# Fitting a helical minibinder to a DUF732 domain

How do you persuade a protein surface to trade its water for a partner? Covering a hydrocarbon side chain is usually favorable, but covering a charge or a backbone amide has a cost unless something replaces the lost hydrogen bonds. Our site mixed all of these groups across several β-strands and a short stretch of helix. It belonged to a DUF732 domain-containing protein from Amycolatopsis.

Here was the target: MNRTIARATGAAVVLAGLMTLAPSVASAEETRAFLGTTVEKTSASAKRTALQQAYDHASAYGYTQDQCVIIHLYSVKISFVMYRGEAGIHCTK

And here was the starting minibinder, 90 residues long: DEEDEDDKELEFFIKKYSFKTFLEVFKELVEQGGLDPKVVLLRYLRVKKKLAGKKVSPKLMKKYEKLADKVIKAIGSGDFEEALKELLSQ

Predicted starting complex, target first:
Amino acid sequence: MNRTIARATGAAVVLAGLMTLAPSVASAEETRAFLGTTVEKTSASAKRTALQQAYDHASAYGYTQDQCVIIHLYSVKISFVMYRGEAGIHCTK
Amino acid sequence: DEEDEDDKELEFFIKKYSFKTFLEVFKELVEQGGLDPKVVLLRYLRVKKKLAGKKVSPKLMKKYEKLADKVIKAIGSGDFEEALKELLSQ
């Protein structure tokens, strides 16, 4: 226990004290951006599906939907009957 | 298209995070590919100005297009901080 200078008394309650000394590094790594893209028959469906794909990507890295903020949501007509959807999210834990 | 609804989601981002944070996330998304980077940046700038209670004129949007081109070029060249400083000075 050990770290007279580390002042780790509170940290011992939660985890090994050494892990609390890395929060400055870990805080930058807890933020990540994800994208989703799709092709659908309507603009609304293209945006909704692209956004869901972005959330699914984020979920694979341990982010829940409520930890994410939308930064981009867009669709464009690519044919007479199809739209491409784009979504970008920014997640923080 | 329901762009007004899409703008509301971006408004939440703008209220929570700085422009510097937006550009860092924007760079990450552009590097992943699949997004139109100019559309992303121009929508952000337009919505940010609208939130400040200011009018977004066609002349202002042309200025933003030129700035967006500079930012996108700088991301490709690695001069992101320089592009950010220039954009923030506007």
């Amino acid at each position: 226990m050990n770290r007279t200078i580390a002042r780790a008394t509170g940290a011992a309650v939660v985890l090994a004290g050494l892990m609390t000394l890395a929060p400055s590094v870990a805080s930058a790594e807890e933020t990540r951006a994800f994208l989703g893209t799709t092709v659908e028959k309507t603009s609304a469906s293209a945006k909704r599906t692209a956004l869901q794909q972005a959330y699914d990507h984020a979920s694979a890295y341990g982010y829940t939907q409520d930890q994410c903020v939308i930064i981009h949501l867009y669709s464009v007509k690519i044919s007479f009957v199809m739209y491409r959807g784009e979504a970008g999210i920014h997640c923080t834990k | 298209d329901e762009e007004d609804e899409d703008d509301k989601e971006l408004e939440f981002f703008i209220k929570k995070y700085s422009f510097k944070t937006f550009l860092e996330v924007f760079k990450e998304l552009v590097e992943q590919g699949g997004l139109d980077p100019k559309v992303v940046l121009l929508r952000y700038l337009r919505v940010k100005k609208k939130l400040a209670g200011k009018k977004v004129s066609p002349k202002l949007m042309k200025k933003y297009e030129k700035l967006a081109d500079k930012v996108i070029k700088a991301i490709g060249s690695g001069d992101f901080e320089e592009a950010l400083k220039e954009l923030l000075s506007q």

All structures and binding effects were computed, not measured, and they may be mistaken. A script chose the substitutions, and each mutant was built on and compared with the best design so far, which I'll call the template.

## The binder's first two helices

We began with E28L, which replaced a glutamate in helix 2 with leucine. The starting design had no reliable placement on the target, so E28 had no contacts to speak of. This mutant was predicted to bind more weakly than the template. It also lacked a settled position, leaving no contacts to explain the decline, and E28 stayed.

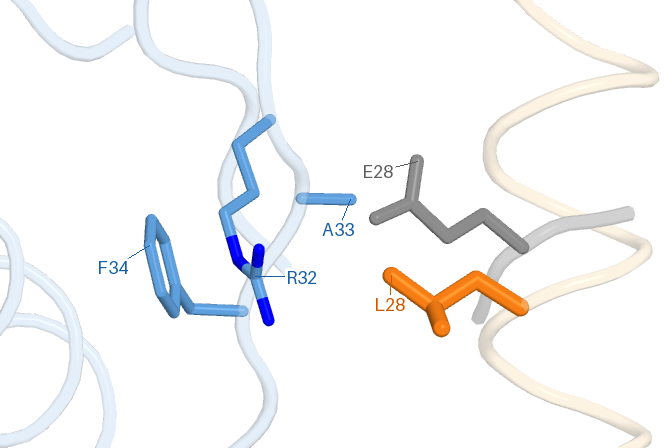
Binder substitution E28L with target R32, A33 and F34, showing the old side chain in gray, the new one in orange and target residues in blue. The close-ups each come from a single predicted structure, whose polar contacts are dashed; the text goes by what most predictions agree on, which may be fewer bonds.

Next came L10F, an aromatic ring in place of a helix 1 leucine that likewise had no assignable partner. The prediction was a probable impairment. The binder still found no convincing way to sit on the target, so I couldn't say what the ring disturbed. The template kept L10.

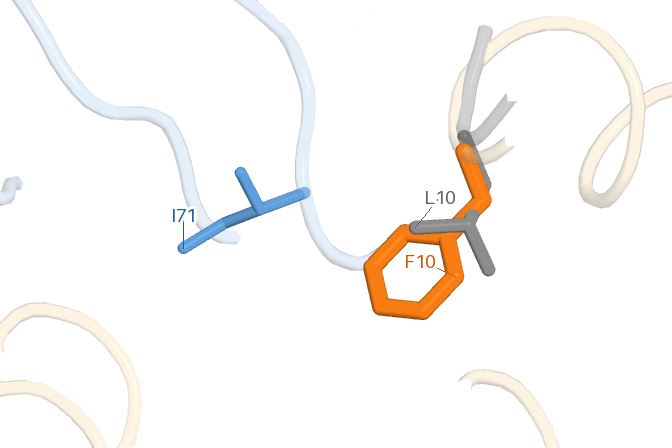
Binder substitution L10F with target I71, the old binder superimposed on the new pose.

E9N exchanged the neighboring glutamate, also without defined contacts, for a shorter, neutral asparagine. Predicted binding improved, and this mutant became the template. Now the binder had a well-defined position, with N9 against target I70. A plausible reason was that a neutral amide costs less than a carboxylate to place beside a greasy isoleucine.

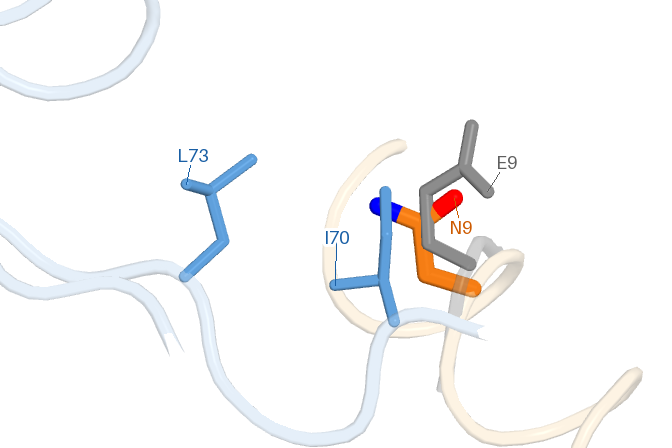
Binder substitution E9N with target I70 and L73.

## The patch around target V69, I71 and H90

In that arrangement, F13 of binder helix 1 lay against target V69, I71 and H90. We modeled F13E, and it appeared to impair binding severely. The mutant could no longer be placed with confidence, and F13 was retained. Glutamate probably exacted two penalties, removing a broad nonpolar surface and bringing a charge up against valine and isoleucine.

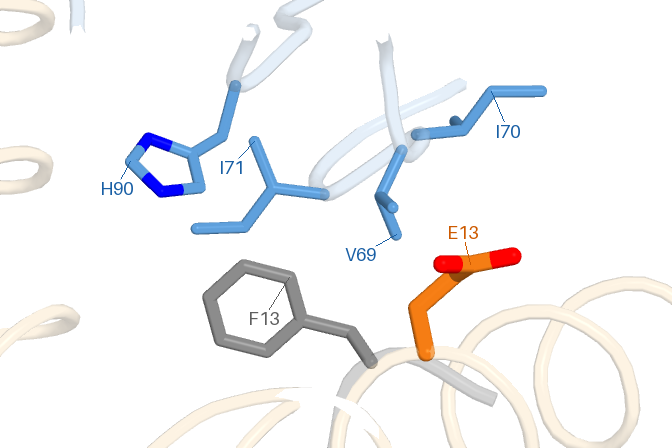
Binder substitution F13E with target V69, I70, I71 and H90, the mutant overlaid on the earlier design's pose.

The following mutant combined L10I and F13L, keeping both positions hydrophobic. Binder L10 had touched target I71, which F13 also covered along with V69 and H90. This binder was expected to bind far more weakly than the template, and neither substitution was kept. Its position became uncertain, suggesting that shape mattered as well as greasiness. The cause could have been the missing ring, the β-branched isoleucine in a helix, or both.

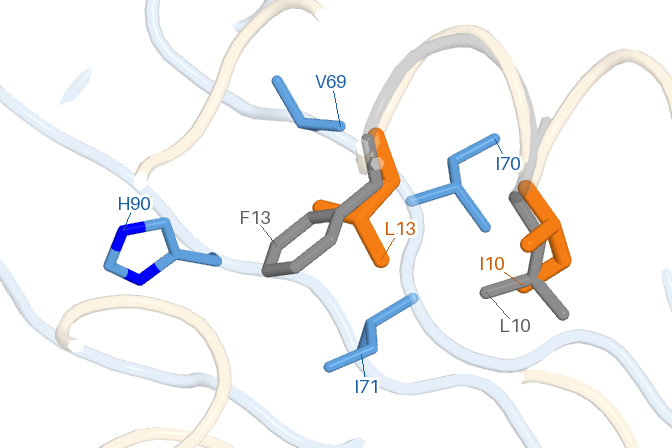
Binder substitutions L10I and F13L with target V69, I70, I71 and H90, the mutant overlaid on the earlier design's pose.

## The target helix and the strand at A33

E2Y and F22V arrived together. In helix 1, binder E2 had made a hydrogen bond to target S43 and a salt bridge to target K47, while F22 in helix 2 had rested on target I71. The computed verdict was a probable impairment, and the template stood. No dependable arrangement remained. Tyrosine could not supply the negative charge, and valine had less reach than phenylalanine, but this pairing could not separate the two effects.

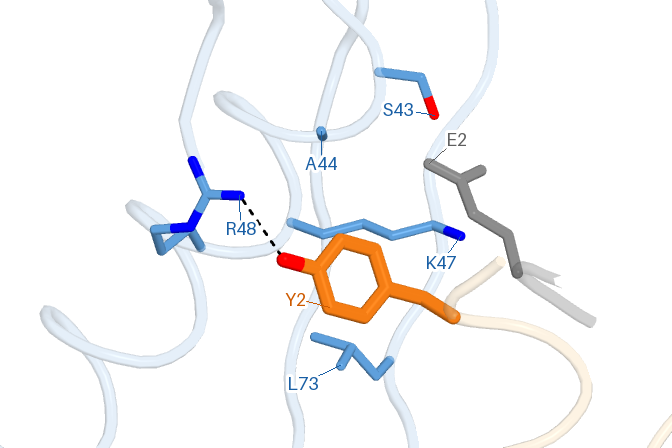
Binder substitution E2Y with target S43, A44, K47, R48 and L73.

E28Q turned the helix 2 glutamate into its amide. Binder E28 had leaned on target A33 and hydrogen-bonded to its backbone. After the substitution, modeled binding remained comparable, so the template kept E28. Glutamine reproduced both interactions, which suggested that they did not require a charge.

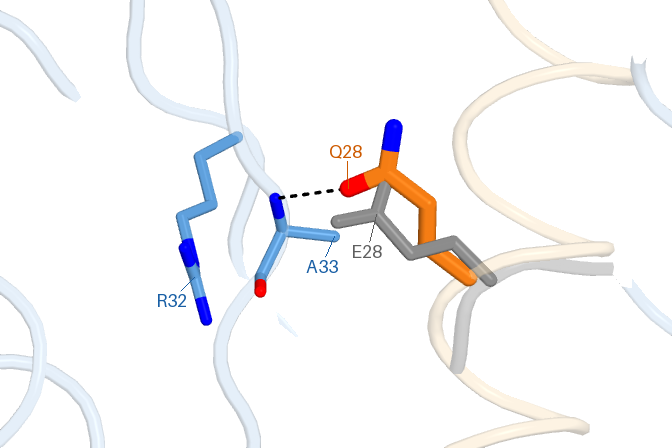
Binder substitution E28Q with target R32 and A33, the old binder superimposed on the new pose.

## The strand bearing target I71 and its surroundings

In helix 3, binder V40 touched target H72, and V40M gave it a longer, more flexible side chain. In the model, this appeared to enhance binding greatly. M40 reached target I71 as well as H72, and elsewhere binder L29 gained contact with target F34. Methionine likely covered nonpolar surface beyond the reach of valine, perhaps letting helix 2 settle too. V40M joined E9N in the template.

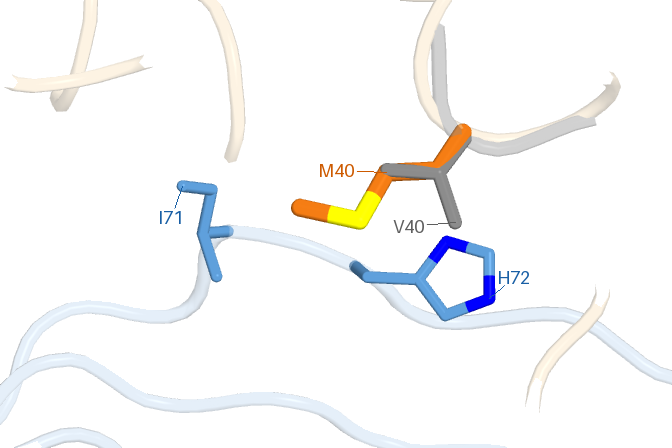
Binder substitution V40M with target I71 and H72, the old binder superimposed on the new pose.

We then evaluated Y17S, in the loop after helix 1, where tyrosine had lain against target V69 and H90. This mutant was predicted to bind much more weakly than the template and was set aside. Serine made no lasting contact with the target, and binder F13 lost its hold on V69 as well. The tyrosine ring may have both covered the target and braced its aromatic neighbor.

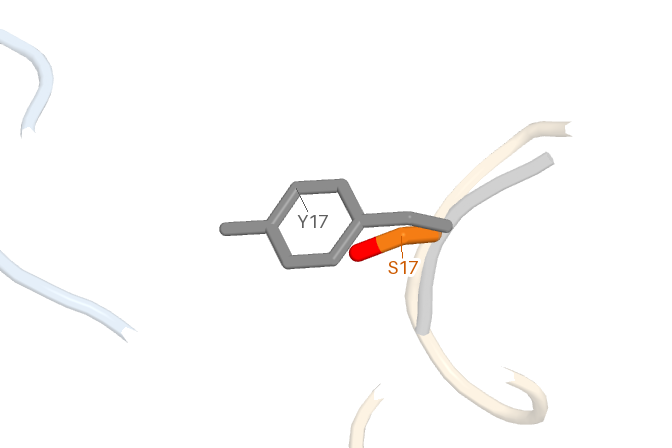
Binder substitution Y17S, the old binder superimposed on the new pose, with no target residue near enough to draw.

L88V shortened a leucine in binder helix 5 that had no consistent partner on the target. The prediction was a probable wash, and L88 stayed. Valine found no partner either, as one might expect for a modest change outside the interface.

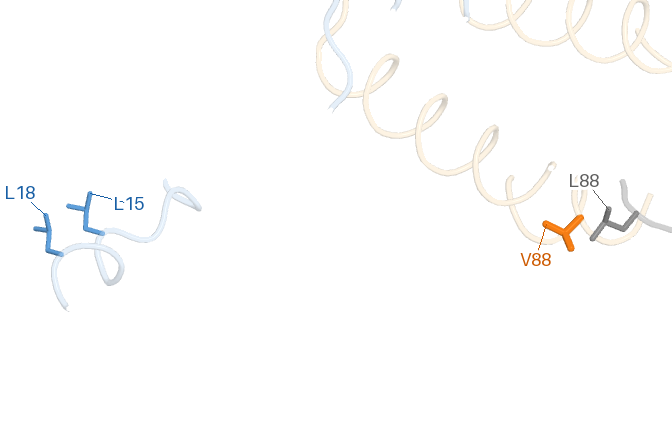
Binder substitution L88V with target L15 and L18.

F13Q put a neutral amide where the binder's ring met target V69, I71 and H90. Predicted binding deteriorated sharply, the complex lost its defined arrangement, and F13 again remained. Charge alone therefore seemed unlikely to explain the earlier glutamate result. Every mutant at this position had lost the ring and fared much worse, although the leucine version had carried a second substitution.

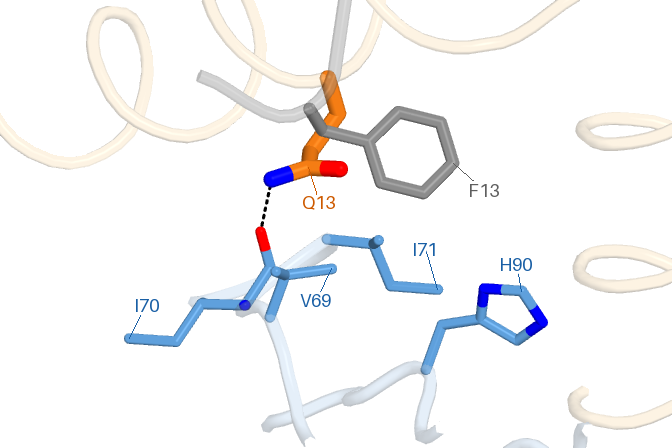
Binder substitution F13Q with target V69, I70, I71 and H90.

S18V changed a binder loop serine that did not regularly touch the target. When modeled, it appeared to impair binding, and it was dropped. Valine also made no steady contact, but binder D6 lost its salt bridge to target K47 while binder D36 gained contact with target Y74. Perhaps the branched side chain altered the loop and shifted the binder, though that was an indirect inference.

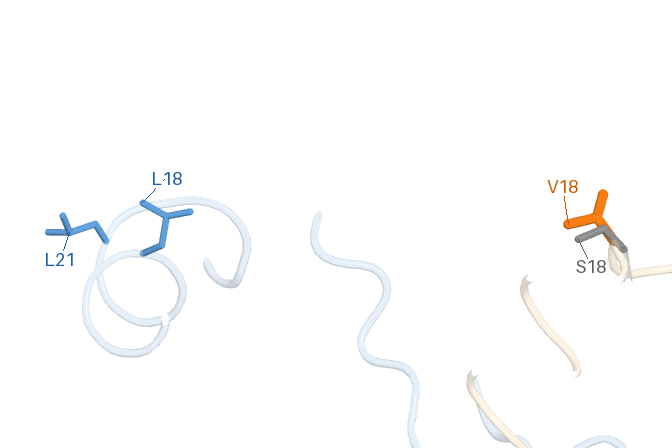
Binder substitution S18V with target L18 and L21.

## Binder helix 2 and target A33

E28Q came up again, now on the template containing M40. As before, binder E28 had touched target A33 and hydrogen-bonded to its backbone. This mutant was predicted to bind more strongly than the template, and Q28 was carried forward.

Glutamine preserved those interactions, while new contacts formed between binder T21 and target H90, binder V25 and target A33, and binder Q32 and target F34. An amide can both donate and accept hydrogen bonds, which may have suited the backbone there. Yet the same substitution had made no clear difference earlier, so any advantage seemed to depend on how the M40 template sat.

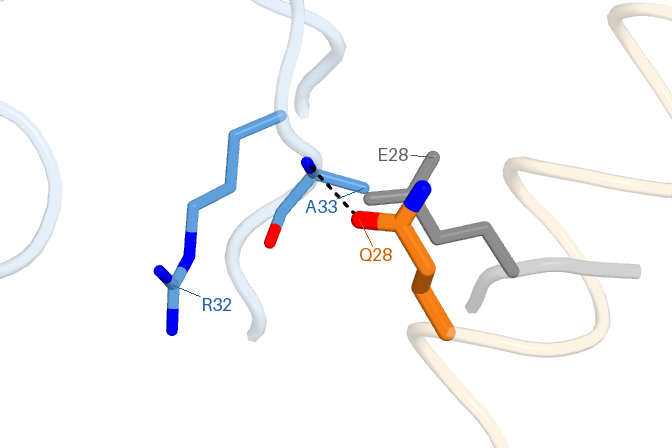
Binder substitution E28Q with target R32 and A33.

F22Y and V25A then changed helix 2 at two places. Binder F22 had contacted target I71, and V25 had contacted target A33, I71 and H90. The pair was computed to be a probable improvement, and both entered the template.

Curiously, Y22 had no persistent target contact in this mutant, and A25 only grazed the partners of the old valine. Binder L35 meanwhile exchanged target H72 for target E86. A smaller side chain might have let the helix reseat, but the contacts did not explain the gain, and neither substitution could take the credit alone.

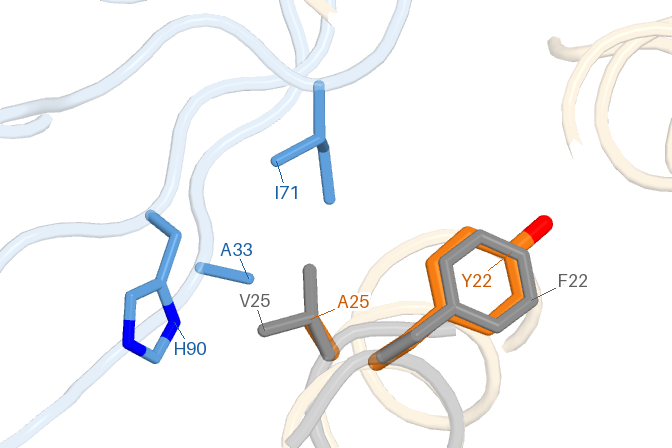
Binder substitutions F22Y and V25A with target A33, I71 and H90, the old binder superimposed on the new pose.

V30I added a carbon to a helix 2 valine that had no stable contact with the target. Predicted binding remained comparable, and V30 stayed. Isoleucine did not engage the target either, so its extra bulk presumably had little to offer.

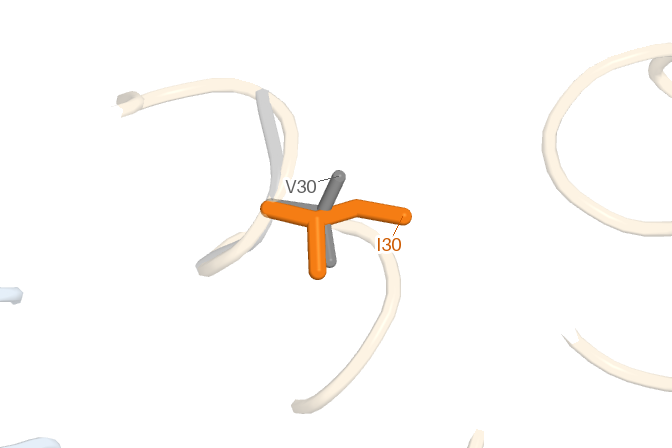
Binder substitution V30I, with no target residue near enough to draw.

## Binder helix 1 and target I70

N9H replaced the binder asparagine lying against target I70 with histidine. In the model, it appeared to enhance binding, and this mutant became the template. H9 still rested on I70, and binder E2 regained the hydrogen bond to target S43 seen in an earlier template. Histidine, usually uncharged near neutral pH, may have shared asparagine's advantage over glutamate while offering isoleucine a broader face.

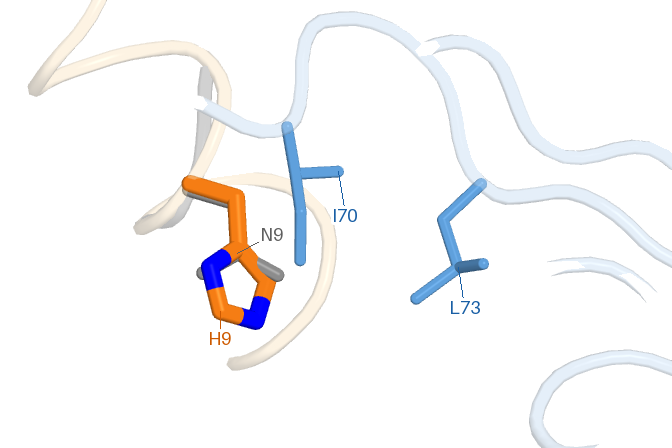
Binder substitution N9H with target I70 and L73.

## The interface as a whole

That mutant was the best design overall, predicted to bind far better than the start. Relative to the starting sequence, it carried E9H, F22Y, V25A, E28Q and V40M, and its modeled interface was well defined.

Here was its sequence: DEEDEDDKHLEFFIKKYSFKTYLEAFKQLVEQGGLDPKVMLLRYLRVKKKLAGKKVSPKLMKKYEKLADKVIKAIGSGDFEEALKELLSQ

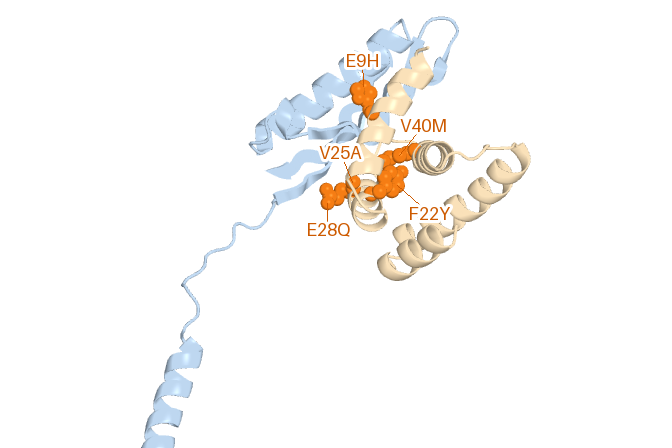
The whole final complex, with the target in pale blue, the binder in pale orange and side chains that differ from the start as orange spheres.

So what did this target want? Above all, the predictions favored nonpolar cover for target V69, I71 and H90. Binder F13 spanned that patch, flanked by F12 on V69 and Y17 on H90. Binder L10 and M40 converged on I71, as did Y22 in the final complex. The strongest preferences were for aromatic rings at binder positions 13 and 17, and for methionine over valine at 40.

Around that center, the predictions favored histidine at binder position 9, the Y22 and A25 pair and, with M40 present, glutamine at 28. Binder Q28 and Q32 hydrogen-bonded to the backbone of target A33, while binder L29 covered target F34 and L35. Binder G34 and D36 added backbone hydrogen bonds with target R84 and E86, respectively. Negative charge found a partner at the target helix, where binder E2 and D6 paired with K47. Of these supporting contacts, most were never tested by a single substitution.

The predictions argued against polar replacements for binder F13, serine at 17 and valine at 18, and, on less structural evidence, against phenylalanine at 10 and leucine at 28. Conservative changes at 30 and 88 bought nothing. They favored a binder that kept its rings over the hydrophobic patch, reached target I71 with a long side chain and met the strand backbone with neutral amides.